A helical minibinder on an acidic, partly greasy patch of a BFN domain

The target is a BFN domain-containing protein from Methanomicrobiales, an order of methane-producing archaea; the sequence may be only one domain of it. The binder is a 73-residue helical minibinder. Every structure and every outcome described here is computed, and nothing has been measured at the bench.

Target sequence: MTQVRCEVKGVFMATGETATIPLVILTDGSDRFLPIFIGIWEAVSINSAKNREVLPRPFTHDLFLDLCAKFSITLRSLQIDSVEDGVYYAQLVFVNNRHEEYLDCRPSDGIALALRGDVPIFVEETVLATAAQKNEDLPQVVDLMAFLQK

Starting binder: NEFLEDPEVRQEYEELQRAGFRARLKLLEEGNEKLARKIHRVSMKLEYAFEIGGNAEMGKKAFKKLKELLAKV

Modelled complex:
Amino acid sequence: MTQVRCEVKGVFMATGETATIPLVILTDGSDRFLPIFIGIWEAVSINSAKNREVLPRPFTHDLFLDLCAKFSITLRSLQIDSVEDGVYYAQLVFVNNRHEEYLDCRPSDGIALALRGDVPIFVEETVLATAAQKNEDLPQVVDLMAFLQK
Amino acid sequence: NEFLEDPEVRQEYEELQRAGFRARLKLLEEGNEKLARKIHRVSMKLEYAFEIGGNAEMGKKAFKKLKELLAKV
Repeated sequence: MTQVRCEVKGVFMATGETATIPLVILTDGSDRFLPIFIGIWEAVSINSAKNREVLPRPFTHDLFLDLCAKFSITLRSLQIDSVEDGVYYAQLVFVNNRHEEYLDCRPSDGIALALRGDVPIFVEETVLATAAQKNEDLPQVVDLMAFLQK
Repeated sequence: NEFLEDPEVRQEYEELQRAGFRARLKLLEEGNEKLARKIHRVSMKLEYAFEIGGNAEMGKKAFKKLKELLAKV
């Protein structure tokens, strides 16, 4: 198993002839781009974390990390380790007293938390090999905030 | 899609997701992480079908599988 460190390229709305659906695109710094379709609320949360925006009301993701801090649970990373029929499976990795603990999560929640916690996002090489696309093959997209401000 | 948009089907979908959530909590408290993970994964497919990808085939399959898993709880 080979974990590849990825970054969030951005959060977008897919456009064109298909339904308008939010997505986050991950990149490993090469010509591989991983589009992950997500819900609108998670897309807003990821975008907020990526841009380090201070909002009037904190997201549940902020509260989650506050709870972790209160109980001395350290978020280490997010791992996206498999894909099946366009559905991605992920785990958050925590450290508690030098013991690693794993929590299954939606990739969207995991990404939102990883950005807020400033921890790496890893994607299994097999997921990238299976599902990553070249830039030219990505769906047509519009930036999330540009779409929402219309 | 007629299946994904049927109000009775959507109500059952919501009830099934709530049952899955309660089952996952119980299983994690009991230390049965393997079954909890299976339920989580099927719940994600169900959510994707109904809320994200609009895939009726995936939705029907996940619907059936989640019911089967919940019967083990």

The site lies mostly on the target's strands, with loops at its edges. It mixes two characters. Acidic residues (D81, E84, D85, E101, D104) give it negative charge, while F37, I38, V87 and Y89 offer greasy or aromatic surface. R106, in a loop, is a positive spot beside P107.

The binder meets this site mainly through helix 2. In the starting model, R37 forms salt bridges with the target's D81 and D104, and H40 sits against D104 and C105. R41 hydrogen-bonds to S82 and lies on Y89. M44 covers Y89 and R106, K45 pairs with E84, and E47 pairs with R106. Y48 and I52 reach V87, F37 and I38, while M58 on helix 3 touches D85 and V87. In each round below, changes are made to the best design so far, the baseline.

The first round makes two changes on helix 2, R37H and M44Y. R37 holds the salt bridges to D81 and D104, and M44 rests on Y89 and R106. Binding of the binder after R37H and M44Y is predicted to be far better than that of the baseline, so both are carried forward. H37 keeps a hydrogen bond to D104, while Y44 now reaches V87, Y89, R106 and P107. The broader aromatic surface at 44 probably helps, though the two changes are not separated.

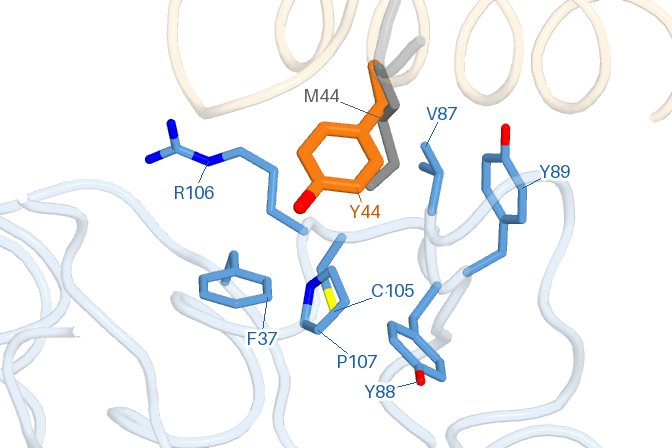
M44Y in close-up, with the old side chain gray, the new one orange and target residues including V87, Y89, R106 and P107 blue. The close-ups each come from a single predicted structure, whose polar contacts are dashed; the discussion ignores those that don't recur across predictions.

The next round pairs E47K with Y48F. E47 forms the salt bridge with the target's R106, and Y48 lies against F37 and V87. Should the binder carry both, its predicted affinity falls sharply, and the baseline stands. The model finds no trustworthy placement for the variant, so there are no new contacts to read. K47 would put a positive charge near R106, a likely source of repulsion.

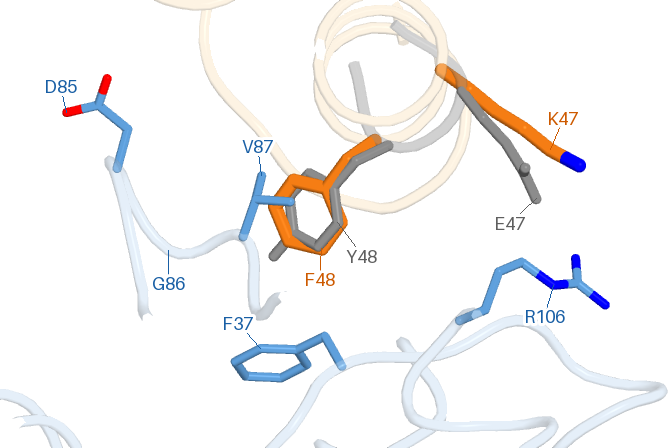
Y48F and E47K in close-up, with target residues F37, V87 and R106 among those drawn.

Four changes come next: R41I, E47D, I52F and M58I. R41 hydrogen-bonds to S82 and lies on Y89, E47 pairs with R106, I52 touches F37 and I38, and M58 touches V87. Computationally, this binder compares very unfavorably with the baseline, which is kept. Again no reliable pose emerges. R41I removes a positive charge from an acidic neighborhood, which may contribute, but four simultaneous changes leave the cause open.

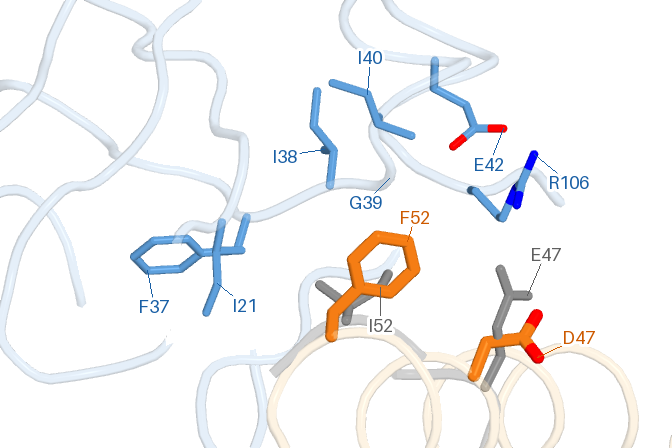
I52F and E47D in close-up, the variant laid onto the earlier design's pose, with F37, I38 and R106 among the target residues drawn.

Now H40F, K45R, N55D and G59A are made together. H40 sits against D104 and C105; K45 forms salt bridges with E84 and D85; N55 and G59 have no lasting contact with the target. The predicted effect on affinity is close to nil, and the baseline stays. F40 occupies the same spot as H40, and R45 keeps its salt bridge to D85 while hydrogen-bonding to the backbone of E84. Like has largely replaced like, which fits the level result.

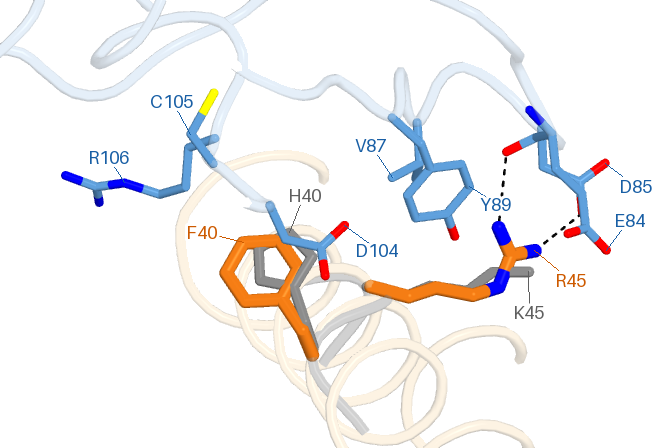
K45R and H40F in close-up, with E84, D85, D104 and C105 among the target residues drawn.

This round returns to position 45 with K45M, alongside E47N. K45 pairs with E84 and D85, and E47 with R106. The variant is predicted to bind far less strongly than the baseline, which is retained. M45 rests on E84 and V87 but has no charge to offer the acids, and N47 only grazes R106. Lost charge pairing at both positions is the likely problem, though their shares can't be told apart.

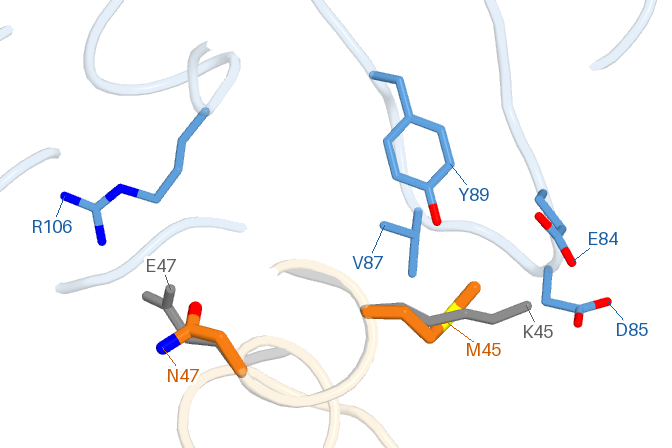
K45M and E47N in close-up, with E84, D85, V87 and R106 among the target residues drawn.

H40F comes back in the next round, with G53A, N55D and K67R. H40 touches D104 and C105, G53 makes only slight contact with I21, and the other two touch nothing steadily. Binding is predicted to be on par with that of the baseline, so nothing is carried forward. F40 adds R106 to its neighbors, and A53 loses the faint touch on I21. Neither shift seems to matter much.

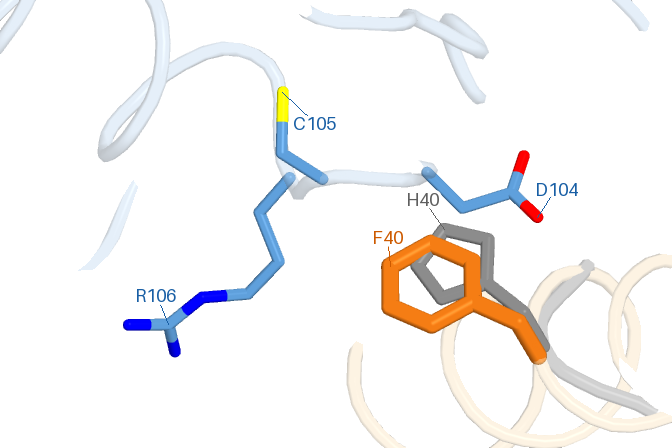
H40F in close-up, with target residues D104, C105 and R106.

H40F appears once more, now with E5D, K61Q and K72Q, three positions without steady target contact. H40 itself still lies on D104 and C105. Should the binder carry this set, its predicted affinity holds steady, and the baseline remains. F40 again gains R106 as a neighbor. The aromatic ring appears to be an acceptable stand-in for histidine here, without a visible advantage.

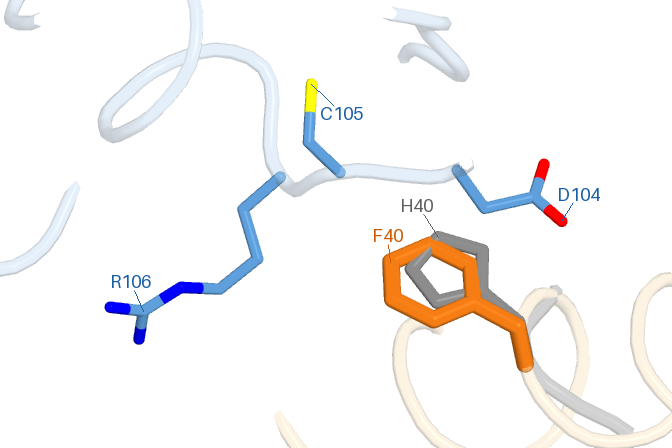
H40F in close-up beside target residues D104, C105 and R106.

Next come N1S, H40F, K45R and F63M. H40 and K45 make the contacts already described, to D104 and C105 and to E84 and D85; N1 and F63 do not touch the target. The predicted effect on affinity is beneficial, and all four changes join the baseline. Yet F40 and R45 make the same contacts as when they were paired with N55D and G59A, a set that came out level. The contacts therefore don't explain the gain.

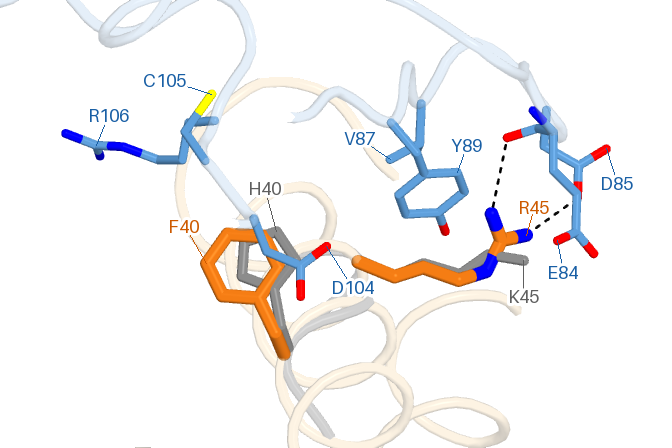
K45R and H40F in close-up, with E84, D85, D104 and C105 among the target residues drawn.

R45K and I52L follow. R45 holds D85 by a salt bridge and E84 through its backbone, while I52 touches F37 and I38. Computationally, the binder performs comparably to the baseline, which stays. K45 restores salt bridges to both acids, and L52 keeps I38 but lets go of F37. Either basic side chain seems able to serve the acidic pair.

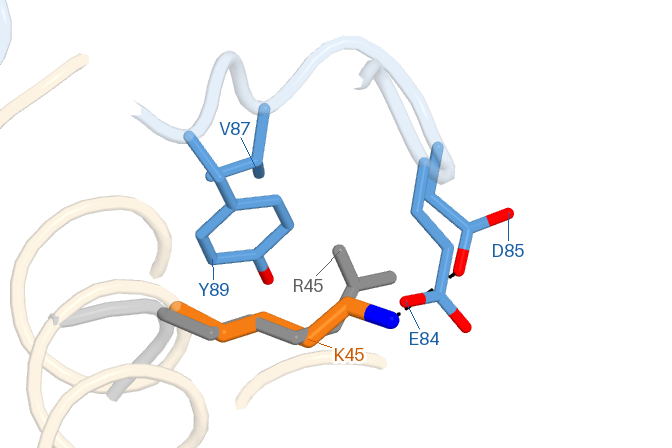
R45K in close-up, with target residues E84, D85, V87 and Y89.

Now Y44S is combined with I52W. Y44 covers V87, Y89, R106 and P107; I52 sits on F37 and I38. The variant is predicted to bind far less strongly than the baseline, which is kept. S44 merely skims V87 and Y89, and W52 shifts to I38 and G39. A small polar serine can't replace the tyrosine's broad contact, a probable part of the loss, though W52 may share the blame.

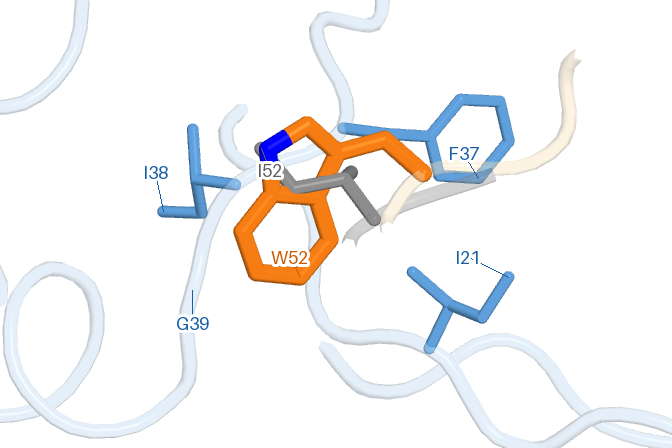
I52W in close-up, with target residues I21, F37, I38 and G39.

This round makes G20A and R45Y. G20, on helix 1, is away from the target, while R45 works on E84 and D85. Binding after these changes is predicted to be better than that of the baseline, and both are carried forward. Y45 lies against E84, D85 and V87 and hydrogen-bonds to D85. Elsewhere, R41 gains salt bridges with D81 and D104, and K61 gains one with E84. An aromatic side chain with a polar end plausibly suits this mix of grease and acid, but G20A could also contribute.

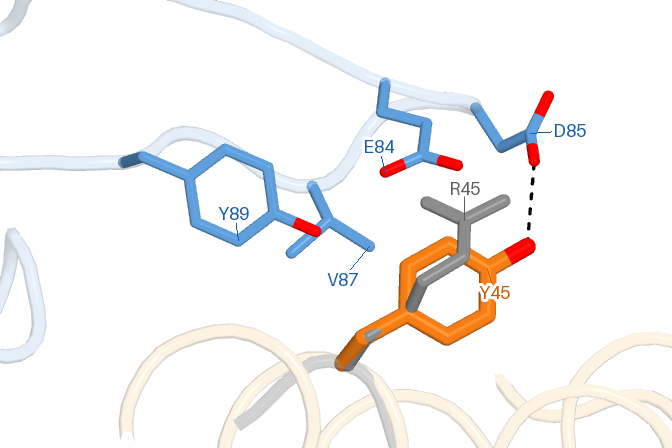
R45Y in close-up, with target residues E84, D85, V87 and Y89.

E33F and E47K are next. E33 sits near the target's E101, a like-charged neighbor, and E47 still pairs with R106. Should the binder carry both, its predicted affinity drops steeply, and the baseline holds. No dependable pose is found. As before, a lysine at 47 would face R106 with the same charge, which may outweigh any relief from removing E33.

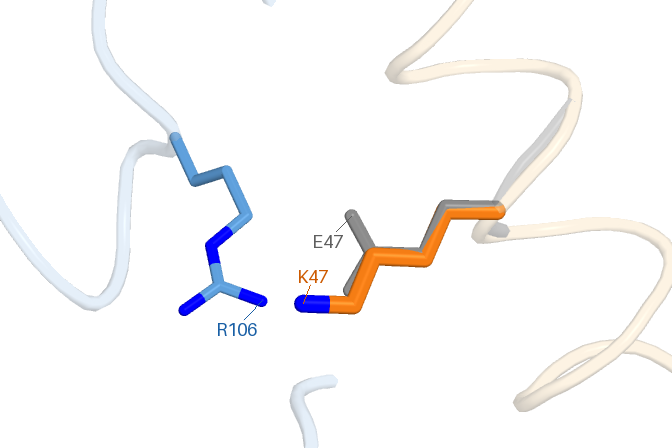
E47K in close-up, the variant laid onto the earlier design's pose, with target residue R106.

E33S arrives with R41M. E33 is again the acid near E101, and R41 now bridges D81 and D104 while lying on Y89. The predicted effect on affinity is strongly detrimental, so the baseline is unchanged. The model can't place this variant reliably either. Methionine could still offer greasy contact but not the positive charge, a likely cost beside two acids.

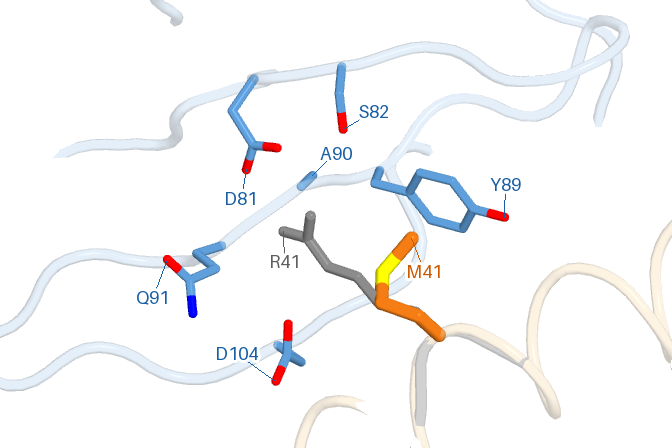
R41M in close-up, the variant laid onto the earlier design's pose, with D81, Y89 and D104 among the target residues drawn.

The next pair is Y45F and Y48T. Y45 touches E84, D85 and V87 and hydrogen-bonds to D85; Y48 lies on F37 and V87. Computationally, the binder fares far worse than the baseline, which remains. F45 keeps the same neighbors but loses the hydrogen bond, T48 loses F37, and K61's salt bridges to E84 and D85 disappear. Reduced polar and aromatic contact is a reasonable reading, without a way to divide the loss.

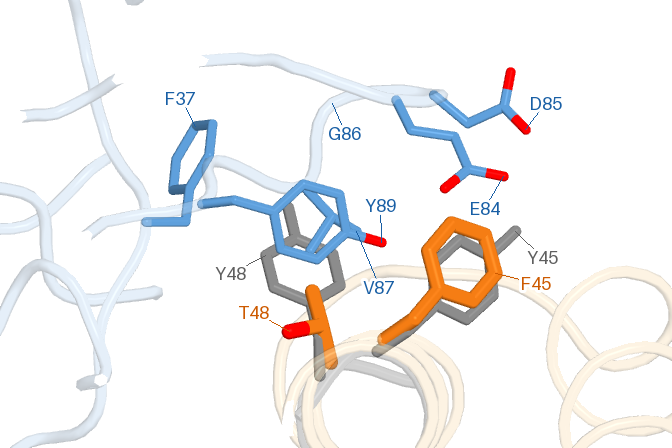
Y45F and Y48T in close-up, with F37, E84, D85 and V87 among the target residues drawn.

Y45F is tried again, with E47Q. Y45 has the same contacts as before, and E47 still holds R106 by its salt bridge. The variant is predicted to bind far less strongly than the baseline, which stays. There is no confident placement to inspect. Glutamine is close to glutamate in size but lacks its charge, so a weakened hold on R106 is one plausible cause.

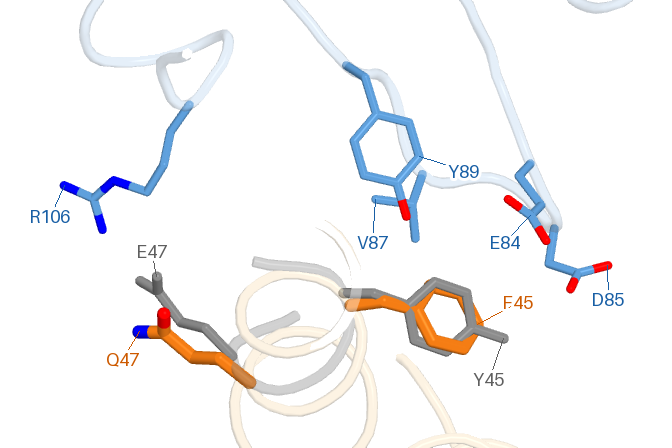
Y45F and E47Q in close-up, with E84, D85, V87 and R106 among the target residues drawn.

The last round makes H37R and Y45L. H37 hydrogen-bonds to D104 and rests on it, and Y45 spans E84, D85 and V87. Binding is predicted to be worse than that of the baseline, so neither change is kept. R37 still lies on D104 but forms no salt bridge there, and L45 has only slight contact with V87 and Y89. Leucine's lack of a polar group probably hurts beside E84 and D85.

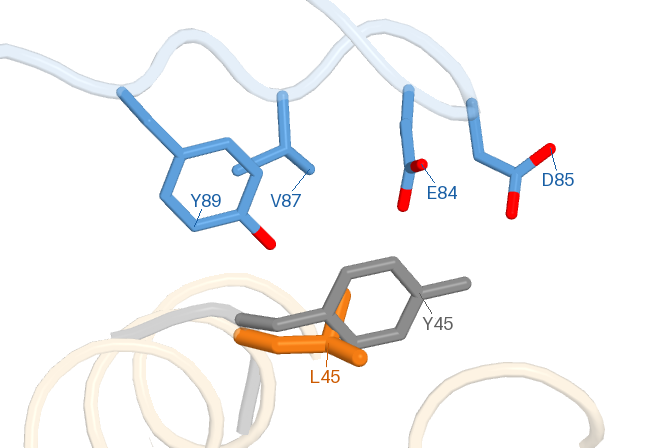
Y45L in close-up, with target residues E84, D85, V87 and Y89.

The overall best is therefore the baseline set by G20A and R45Y, which also carries R37H, M44Y, N1S, H40F, K45R (since replaced by tyrosine) and F63M. It is predicted to bind far better than the starting design.

Final binder: SEFLEDPEVRQEYEELQRAAFRARLKLLEEGNEKLAHKIFRVSYYLEYAFEIGGNAEMGKKAMKKLKELLAKV

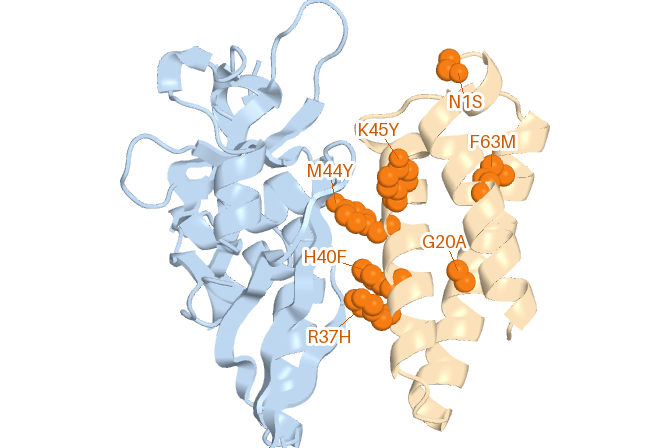
The whole final complex, target pale blue and binder pale orange, with the side chains that differ from the start shown as orange spheres.

What does this target want from a binder? The predictions favor one helix that answers charge with charge and covers the greasy surface between. Position 47 should stay glutamate, facing R106: lysine, aspartate, asparagine and glutamine all came with large predicted losses, though always beside other changes. Position 41 favors arginine, near D81, D104 and Y89; isoleucine and methionine both accompanied steep drops.

Position 44 favors a broad aromatic such as tyrosine over V87, Y89, R106 and P107, and serine looks too small. Position 45 needs a polar or positive group for E84 and D85. Lysine and arginine serve, and tyrosine looks best, while methionine, phenylalanine and leucine all appeared in losing sets. At 48, tyrosine against F37 and V87 is the safer choice. At 52, isoleucine or leucine suits F37 and I38, whereas the bulkier phenylalanine and tryptophan came with large losses.

Position 40 tolerates histidine or phenylalanine beside D104 and C105. At 37, histidine's hydrogen bond to D104 belongs to the best design, but its own worth was never isolated. The main things to avoid are a positive charge facing R106 and purely greasy side chains facing the acids.